User: The target is the ribosomal maturation protein DarP.

Target sequence: MTTDHEHDDFSPEEPEYELVSKSEMKREMERLYQLGERLSELSPEQWNKFDLSDGLYAALEESKRIKQHGARKRHLHYIGKLMRDEDEQAIRLQLDLLDPSSEAYGRQQRQYEMWRSQLMEDDQAMQKFIDRYPTVDRQQLRNLVRNARKSTGDNPLATPGAKKLFQFIKDVTKQ

Starting minibinder: MTEAEEYRIMLIGMEGREQAMIPEIRARLRELRAEYARTGDEEVLAKIKNQETYLGWDQWLLREIQEGLRELAEAAA

The predicted pose of the binder on its target:
């Protein structure tokens, strides 16, 4: 099989590009444009949780300064092109974890709820938690669990102690 | 510097970047096409198709940038 692209005058985008690759390019461009737009809407603080190349980070910073709609759209297409060199799956996961409607977010929230319930009910759960997250501040964990277990009433999970424990679990396990 | 002047400088920089990348992609394509002709290697063919996609993207983006520069020039008149 030869590379038919060399036989044109010259592989302008016309012959093969127009028939097959133009459609594929447009789909990838739109997909990555939308992904880049989601990143551009985050704060610089949030970008630090992503493992982004320096070039993409700089392009995202520039996007915050572009107000004119057409100019912003052109810049977001450039960001989309840079996205081809990034770990798209990792970026999508991190973006989903920021989106309360996503399955990944929901699964993460259920994990926090599971740990809180186990820590409040099961004496062995504290050691299991420490085994899983060995850098945790053990004294703070013990204090928060003790305070959460003091919670009584109709909805023990709505107490200040239970809510503080939930936030601590979230802070420790958020990866 | 006005917001429009800052944006124009940004578009000029973006134009230069795309103009520099296109010859590099074309050179890479020439190398890959020669390699495919020698080897028939399907991995090389996949790289060719990927580079053709990049070329199309850069060419389209360059035209969009140049349209933006024309629009700015018209608005300033």
């Amino acid at each position: 099989m030869t590379t038919d692209h060399e036989h044109d005058d010259f592989s302008p985008e016309e012959p093969e590009y127009e028939l097959v690759s133009k459609s594929e390019m447009k789909r990838e461009m739109e997909r990555l444009y939308q992904l880049g737009e989601r990143l551009s809407e985050l704060s610089p603080e949030q970008w630090n949780k992503f493992d982004l190349s320096d070039g993409l980070y700089a392009a995202l910073e520039e996007s915050k300064r572009i107000k004119q709609h057409g100019a912003r759209k052109r810049h977001l297409h450039y960001i989309g092109k840079l996205m081809r060199d990034e770990d798209e799956q990792a970026i999508r996961l991190q973006l989903d974890l920021l989106d309360p409607s996503s399955e990944a977010y929901g699964r993460q929230q259920r994990q926090y709820e599971m740990w809180r319930s186990q820590l409040m009910e099961d004496d062995q759960a504290m050691q299991k938690f420490i085994d899983r997250y060995p850098t945790v501040d053990r004294q703070q964990l013990r204090n928060l669990v003790r305070n959460a277990r003091k919670s009584t009433g109709d909805n023990p999970l709505a107490t200040p102690g239970a809510k503080k424990l939930f936030q601590f679990i979230k802070d420790v396990t958020k990866q | 510097m006005t917001e429009a002047e800052e944006y124009r400088i940004m578009l000029i920089g973006m134009e230069g970047r795309e103009q520099a990348m296109i010859p590099e992609i074309r050179a890479r394509l020439r190398e890959l096409r020669a390699e495919y002709a020698r080897t028939g290697d399907e991995e090389v063919l996949a790289k060719i198709k990927n580079q053709e996609t990049y070329l199309g993207w850069d060419q389209w983006l360059l035209r969009e940038i140049q349209e933006g520069l024309r629009e700015l020039a018209e608005a300033a008149a």

Reply: Every structure here, and every edit's effect, is inferred by computation rather than measured.

User: Binder Glu3, in the first helix, has no steady target contact. Is Glu3 to Asp a gain or a loss?

Reply: A predicted wash, so the starting design remains the baseline. The pose shifts and Asp3 forms a backbone hydrogen bond with target Gln68, to no apparent benefit.

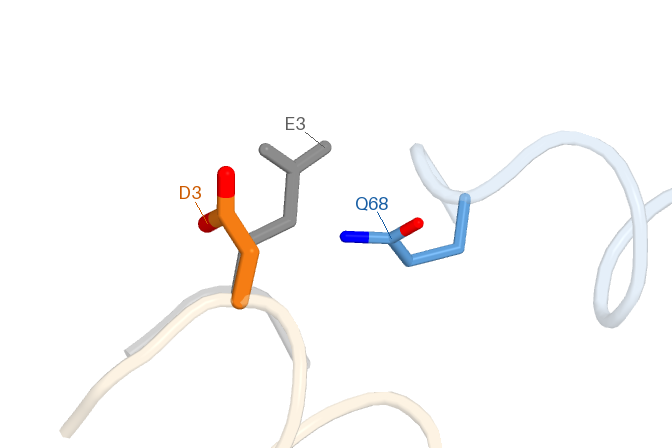
Glu3 to Asp near target Gln68, with the old binder overlaid on the new pose (old side chain gray, new orange, target residues blue). Throughout, dashed lines are the polar contacts of just the one model drawn; the discussion ignores those that don't recur across predictions.

User: Binder Leu55, in the second helix, also lacks a steady contact. Is Leu55 to Phe favourable?

Reply: No, it is predicted to be unfavourable. Phe55 finds no partner either, but the pose shifts, and binder Arg17 leaves target Tyr78 while other contacts form. The bulkier ring may act indirectly.

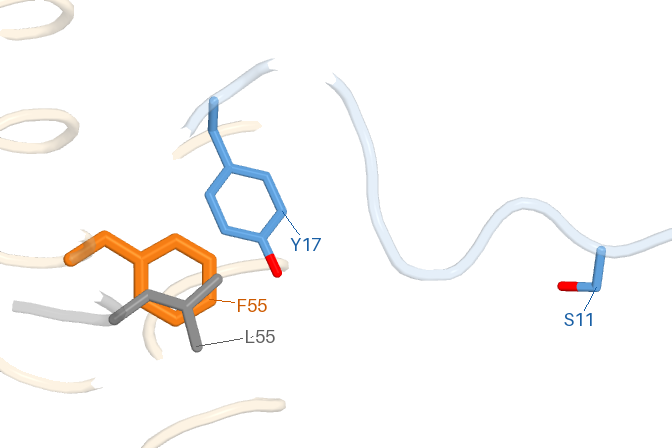
Leu55 to Phe, with target Ser11 and Tyr17.

User: In the first helix, binder Met14 rests against target His75. What does Met14 to Gln do to affinity?

Reply: It raises predicted affinity, and this mutant becomes the baseline. Gln14 lies against target Tyr78 in a shifted pose, where binder Tyr7 reaches target Ile66 and binder Met10 reaches Glu62 and His75. Some contacts disappear, but a polar amide may seat this helix better.

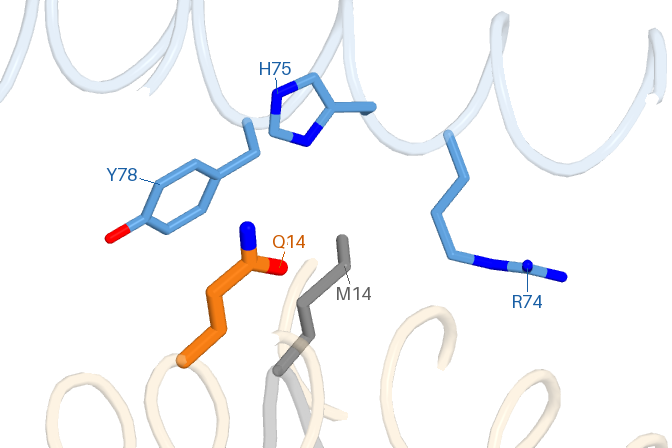
Met14 to Gln, with target Arg74, His75 and Tyr78.

User: Binder Trp57, in the second helix, touches target Met25, Glu28, Met29, Leu32, Gly80, Lys81 and Arg84. How does Trp57 to Arg fare against the baseline?

Reply: Far worse in the prediction, with no reliable placement of the binder. A positive charge probably suits neither the greasy methionines and leucine nor the neighbouring lysine and arginine.

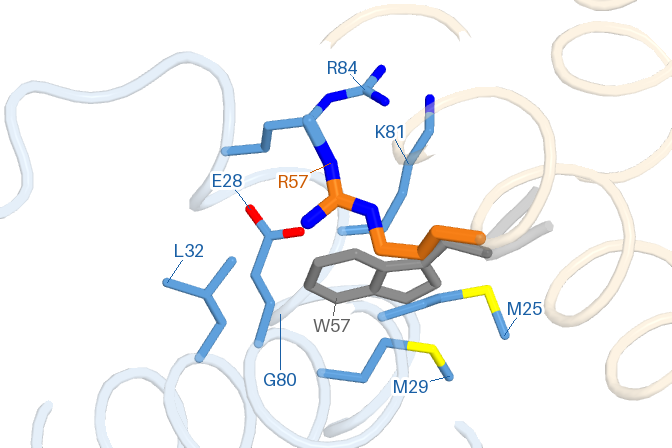
Trp57 to Arg, with target Met25, Met29, Leu32, Lys81 and Arg84.

User: Binder Met10 sits against target Glu62, Ile66 and His75. Does Met10 to Tyr damage the interface?

Reply: Yes, predicted binding suffers. Tyr10 keeps Glu62 and hydrogen bonds to His75, but the pose shifts and both it and binder Tyr7 lose target Ile66. The rigid ring may be too large here.

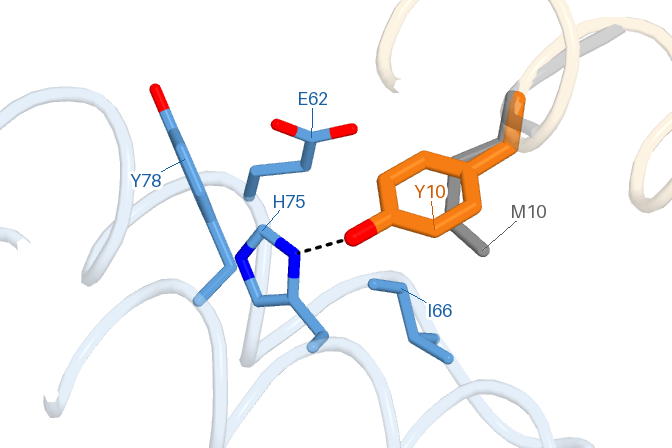
Met10 to Tyr, with the old binder overlaid on the new pose beside target Glu62, Ile66, His75 and Tyr78.

User: Binder Glu71, late in the second helix, forms a salt bridge with target Arg74. Is Glu71 to Met a gain or a loss?

Reply: A predicted loss. Uncharged Met71 makes no lasting contact, which suggests the charge pair matters.

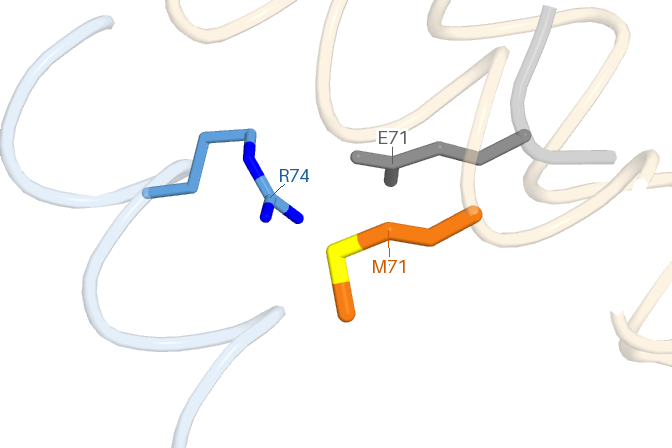
Glu71 to Met, with target Arg74.

User: Binder Tyr7 touches target Ile66 and Ala71 and hydrogen bonds to Arg74, which binder Glu64 and Glu71 also engage. Is combining Tyr7 to Phe, Glu64 to Arg and Glu71 to Val favourable?

Reply: No, it is predicted to be highly unfavourable, and no trustworthy pose emerges. Target Arg74 is denied a hydroxyl and both acids and offered a like charge. That is a plausible cause, though no single edit can be blamed.

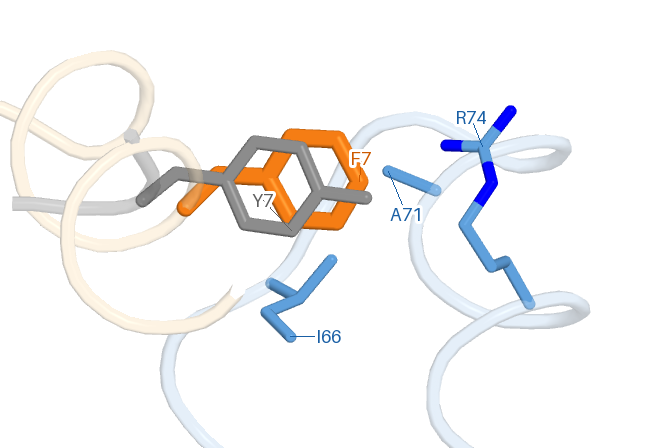
Tyr7 to Phe, overlaid on the earlier pose with target Ile66, Ala71 and Arg74.

User: Binder Met10 touches target Glu62, Ile66 and His75, while binder Asp58 pairs with Lys81 and Arg84, and binder Glu71 with Arg74. What do Met10 to Asn, Asp58 to Tyr and Glu71 to Trp together do to affinity?

Reply: They lower predicted affinity sharply, leaving the binder's position uncertain. Removing acids that face a basic surface is a likely reason, but Asn10 may contribute.

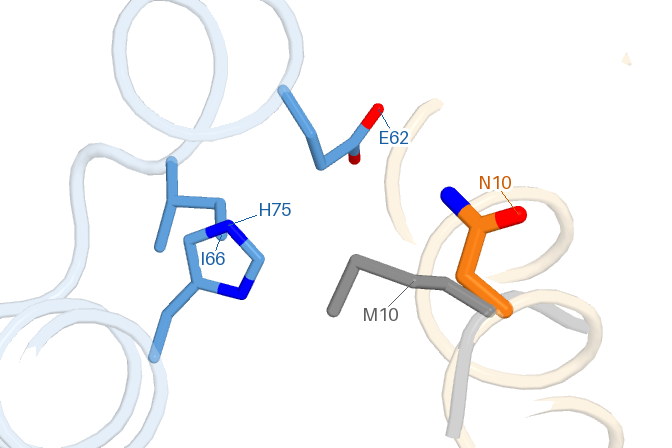
Met10 to Asn, overlaid on the earlier pose with target Glu62, Ile66 and His75.

User: Binder Met10 has those same partners, Trp57 covers the patch around target Met29, and binder Leu61 meets target Tyr78 and Lys81. How does a mutant with Met10 to Ala, Trp57 to Tyr and Leu61 to Phe fare?

Reply: Worse than the baseline, by prediction. In a shifted pose, Ala10 loses its hold, Tyr57 hydrogen bonds to target Glu28 but leaves Leu32, and Phe61 adds target Met29 and His77. The lost nonpolar contacts may outweigh the additions, though the effects cannot be separated.

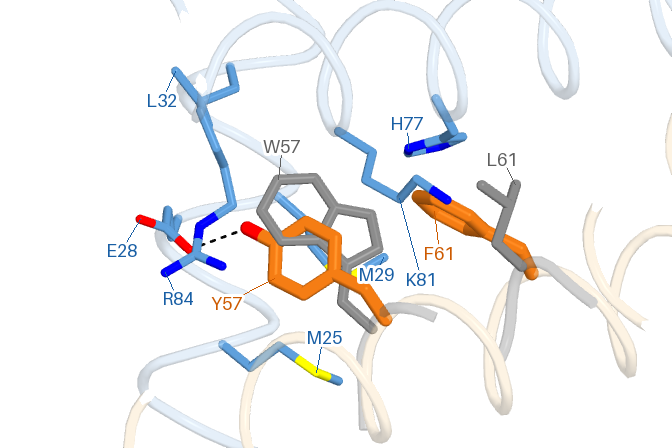
Trp57 to Tyr and Leu61 to Phe, with target Glu28, Met29, Leu32 and His77.

User: Take binder Met10 and Trp57 again, with those contacts, plus Gly16, which has no steady partner. Do Met10 to Ile, Gly16 to Ala and Trp57 to Met damage the interface?

Reply: No, predicted binding benefits, and this mutant becomes the baseline. Ile10 keeps target Glu62, Met57 keeps Glu28, Met29 and Leu32, and Ala16 stays out of contact. The pose shifts, bringing binder Glu3 to the backbone of target Lys67, binder Glu6 to Arg65, and binder Gln14 into a hydrogen bond with His75. Methionine may mould to the greasy patch and alanine may steady the first helix, but the credit belongs to the set.

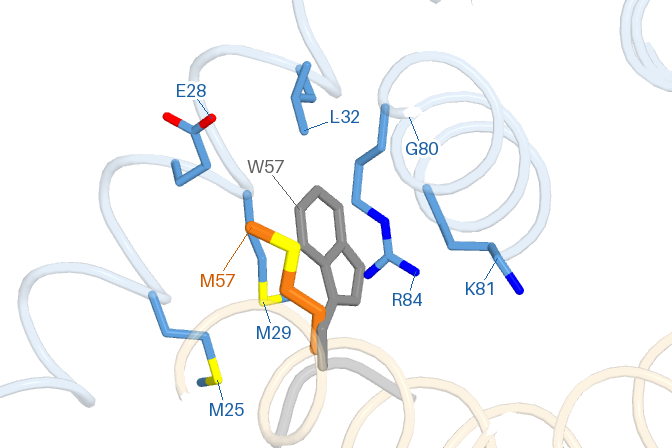
Trp57 to Met, with target Met25, Glu28, Met29 and Leu32.

User: Binder Glu18 pairs with target Lys81, binder Asp58 with Lys81 and Arg84, and binder Trp60 lies against Met29 and His77. Are Glu18 to Leu, Asp58 to Tyr and Trp60 to Asn jointly a gain or a loss?

Reply: A large predicted loss, with no dependable pose. Stripping away the acids around target Lys81 and a broad nonpolar ring could each be costly.

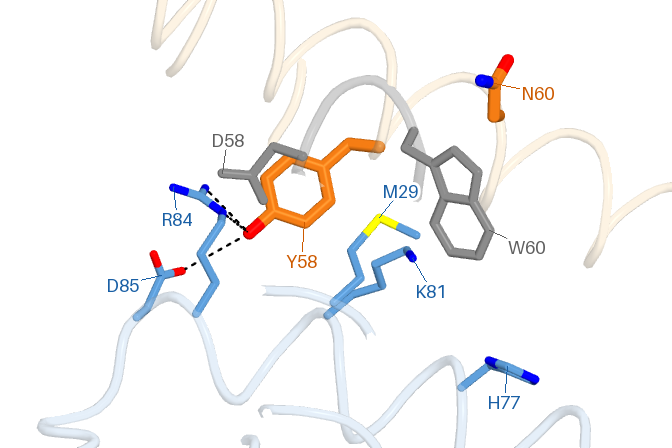
Asp58 to Tyr and Trp60 to Asn, with target Met29, His77, Lys81 and Arg84.

User: Binder Thr53, in the second helix, touches target Met25 and Glu28. Is Thr53 to Leu favourable?

Reply: It is predicted to be neutral, so the baseline stands. Leu53 also reaches target Val20, and binder Lys49 pairs with target Glu24, but extra contacts evidently need not help.

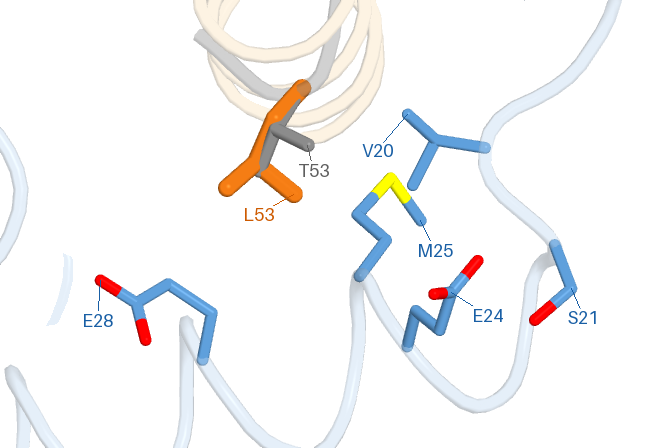
Thr53 to Leu, with target Val20, Glu24, Met25 and Glu28.

User: Binder Arg26, in the first helix, has no regular target partner. What does Arg26 to Lys do to affinity?

Reply: Predicted affinity holds steady, and the edit is not kept. Lys26 preserves the charge and likewise stays clear of the target.

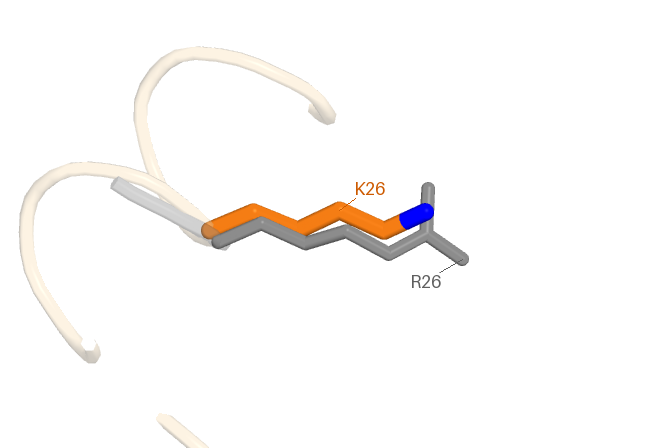
Arg26 to Lys, with no target residue near enough to show.

User: Binder Lys47, in the second helix, makes no steady contact. How does Lys47 to Gln fare?

Reply: About equally in the prediction, leaving the baseline unchanged. Gln47 is also off the interface, so this charge seems dispensable.

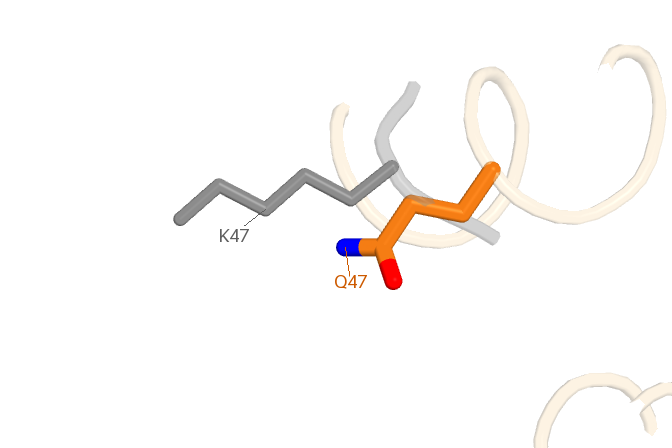
Lys47 to Gln, with no target residue nearby.

User: Binder Met21, in the first helix, only grazes target Lys81. Does Met21 to Asp damage the interface?

Reply: No, predicted binding holds, and the baseline stays. Asp21 forms a salt bridge with Lys81, but binder Arg17 moves near that like charge and loses its hydrogen bond to target Tyr78. Binder Glu3 and Glu6 also lose contacts, so the changes may cancel.

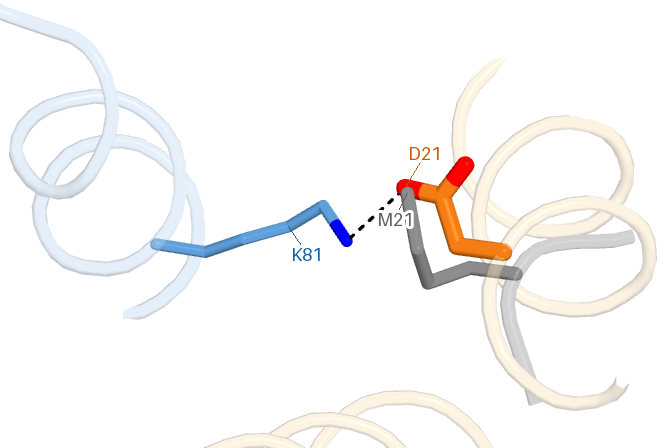
Met21 to Asp, with target Lys81.

User: Which design is best overall, and what does this target want?

Reply: The best carries Met10 to Ile, Met14 to Gln, Gly16 to Ala and Trp57 to Met, and is predicted to bind far better than the start.

Final sequence: MTEAEEYRIILIGQEAREQAMIPEIRARLRELRAEYARTGDEEVLAKIKNQETYLGMDQWLLREIQEGLRELAEAAA

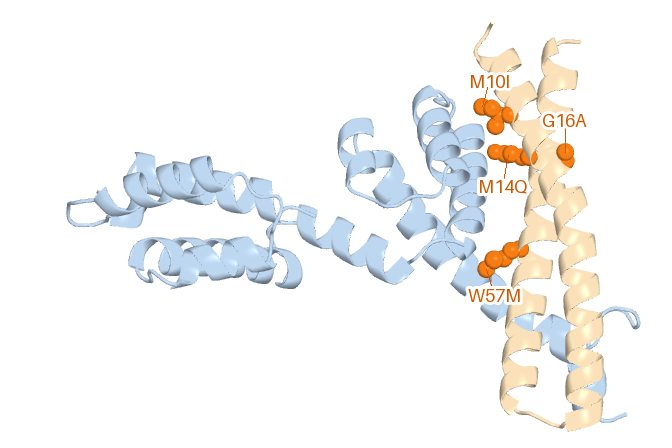
The final complex, with the target pale blue, the binder pale orange and the changed side chains as orange spheres.

The predictions favour acids facing the target's basic residues: binder Glu18 and Asp58 at Lys81, Asp58 also at Arg84, and Glu64 and Glu71 at Arg74, supported by binder Tyr7's hydrogen bond. They favour nonpolar side chains at binder positions 57, 60 and 61, covering target Met29, Leu32, His77 and Tyr78, and glutamine at binder position 14, beside target His75 and Tyr78. A medium-sized nonpolar residue appears to suit binder position 10.

They argue against removing those acids, and against arginine at binder position 57, tyrosine at 10 or phenylalanine at 55. Several of these preferences rest on combined edits, and added contacts at the interface's edge bring no clear predicted gain.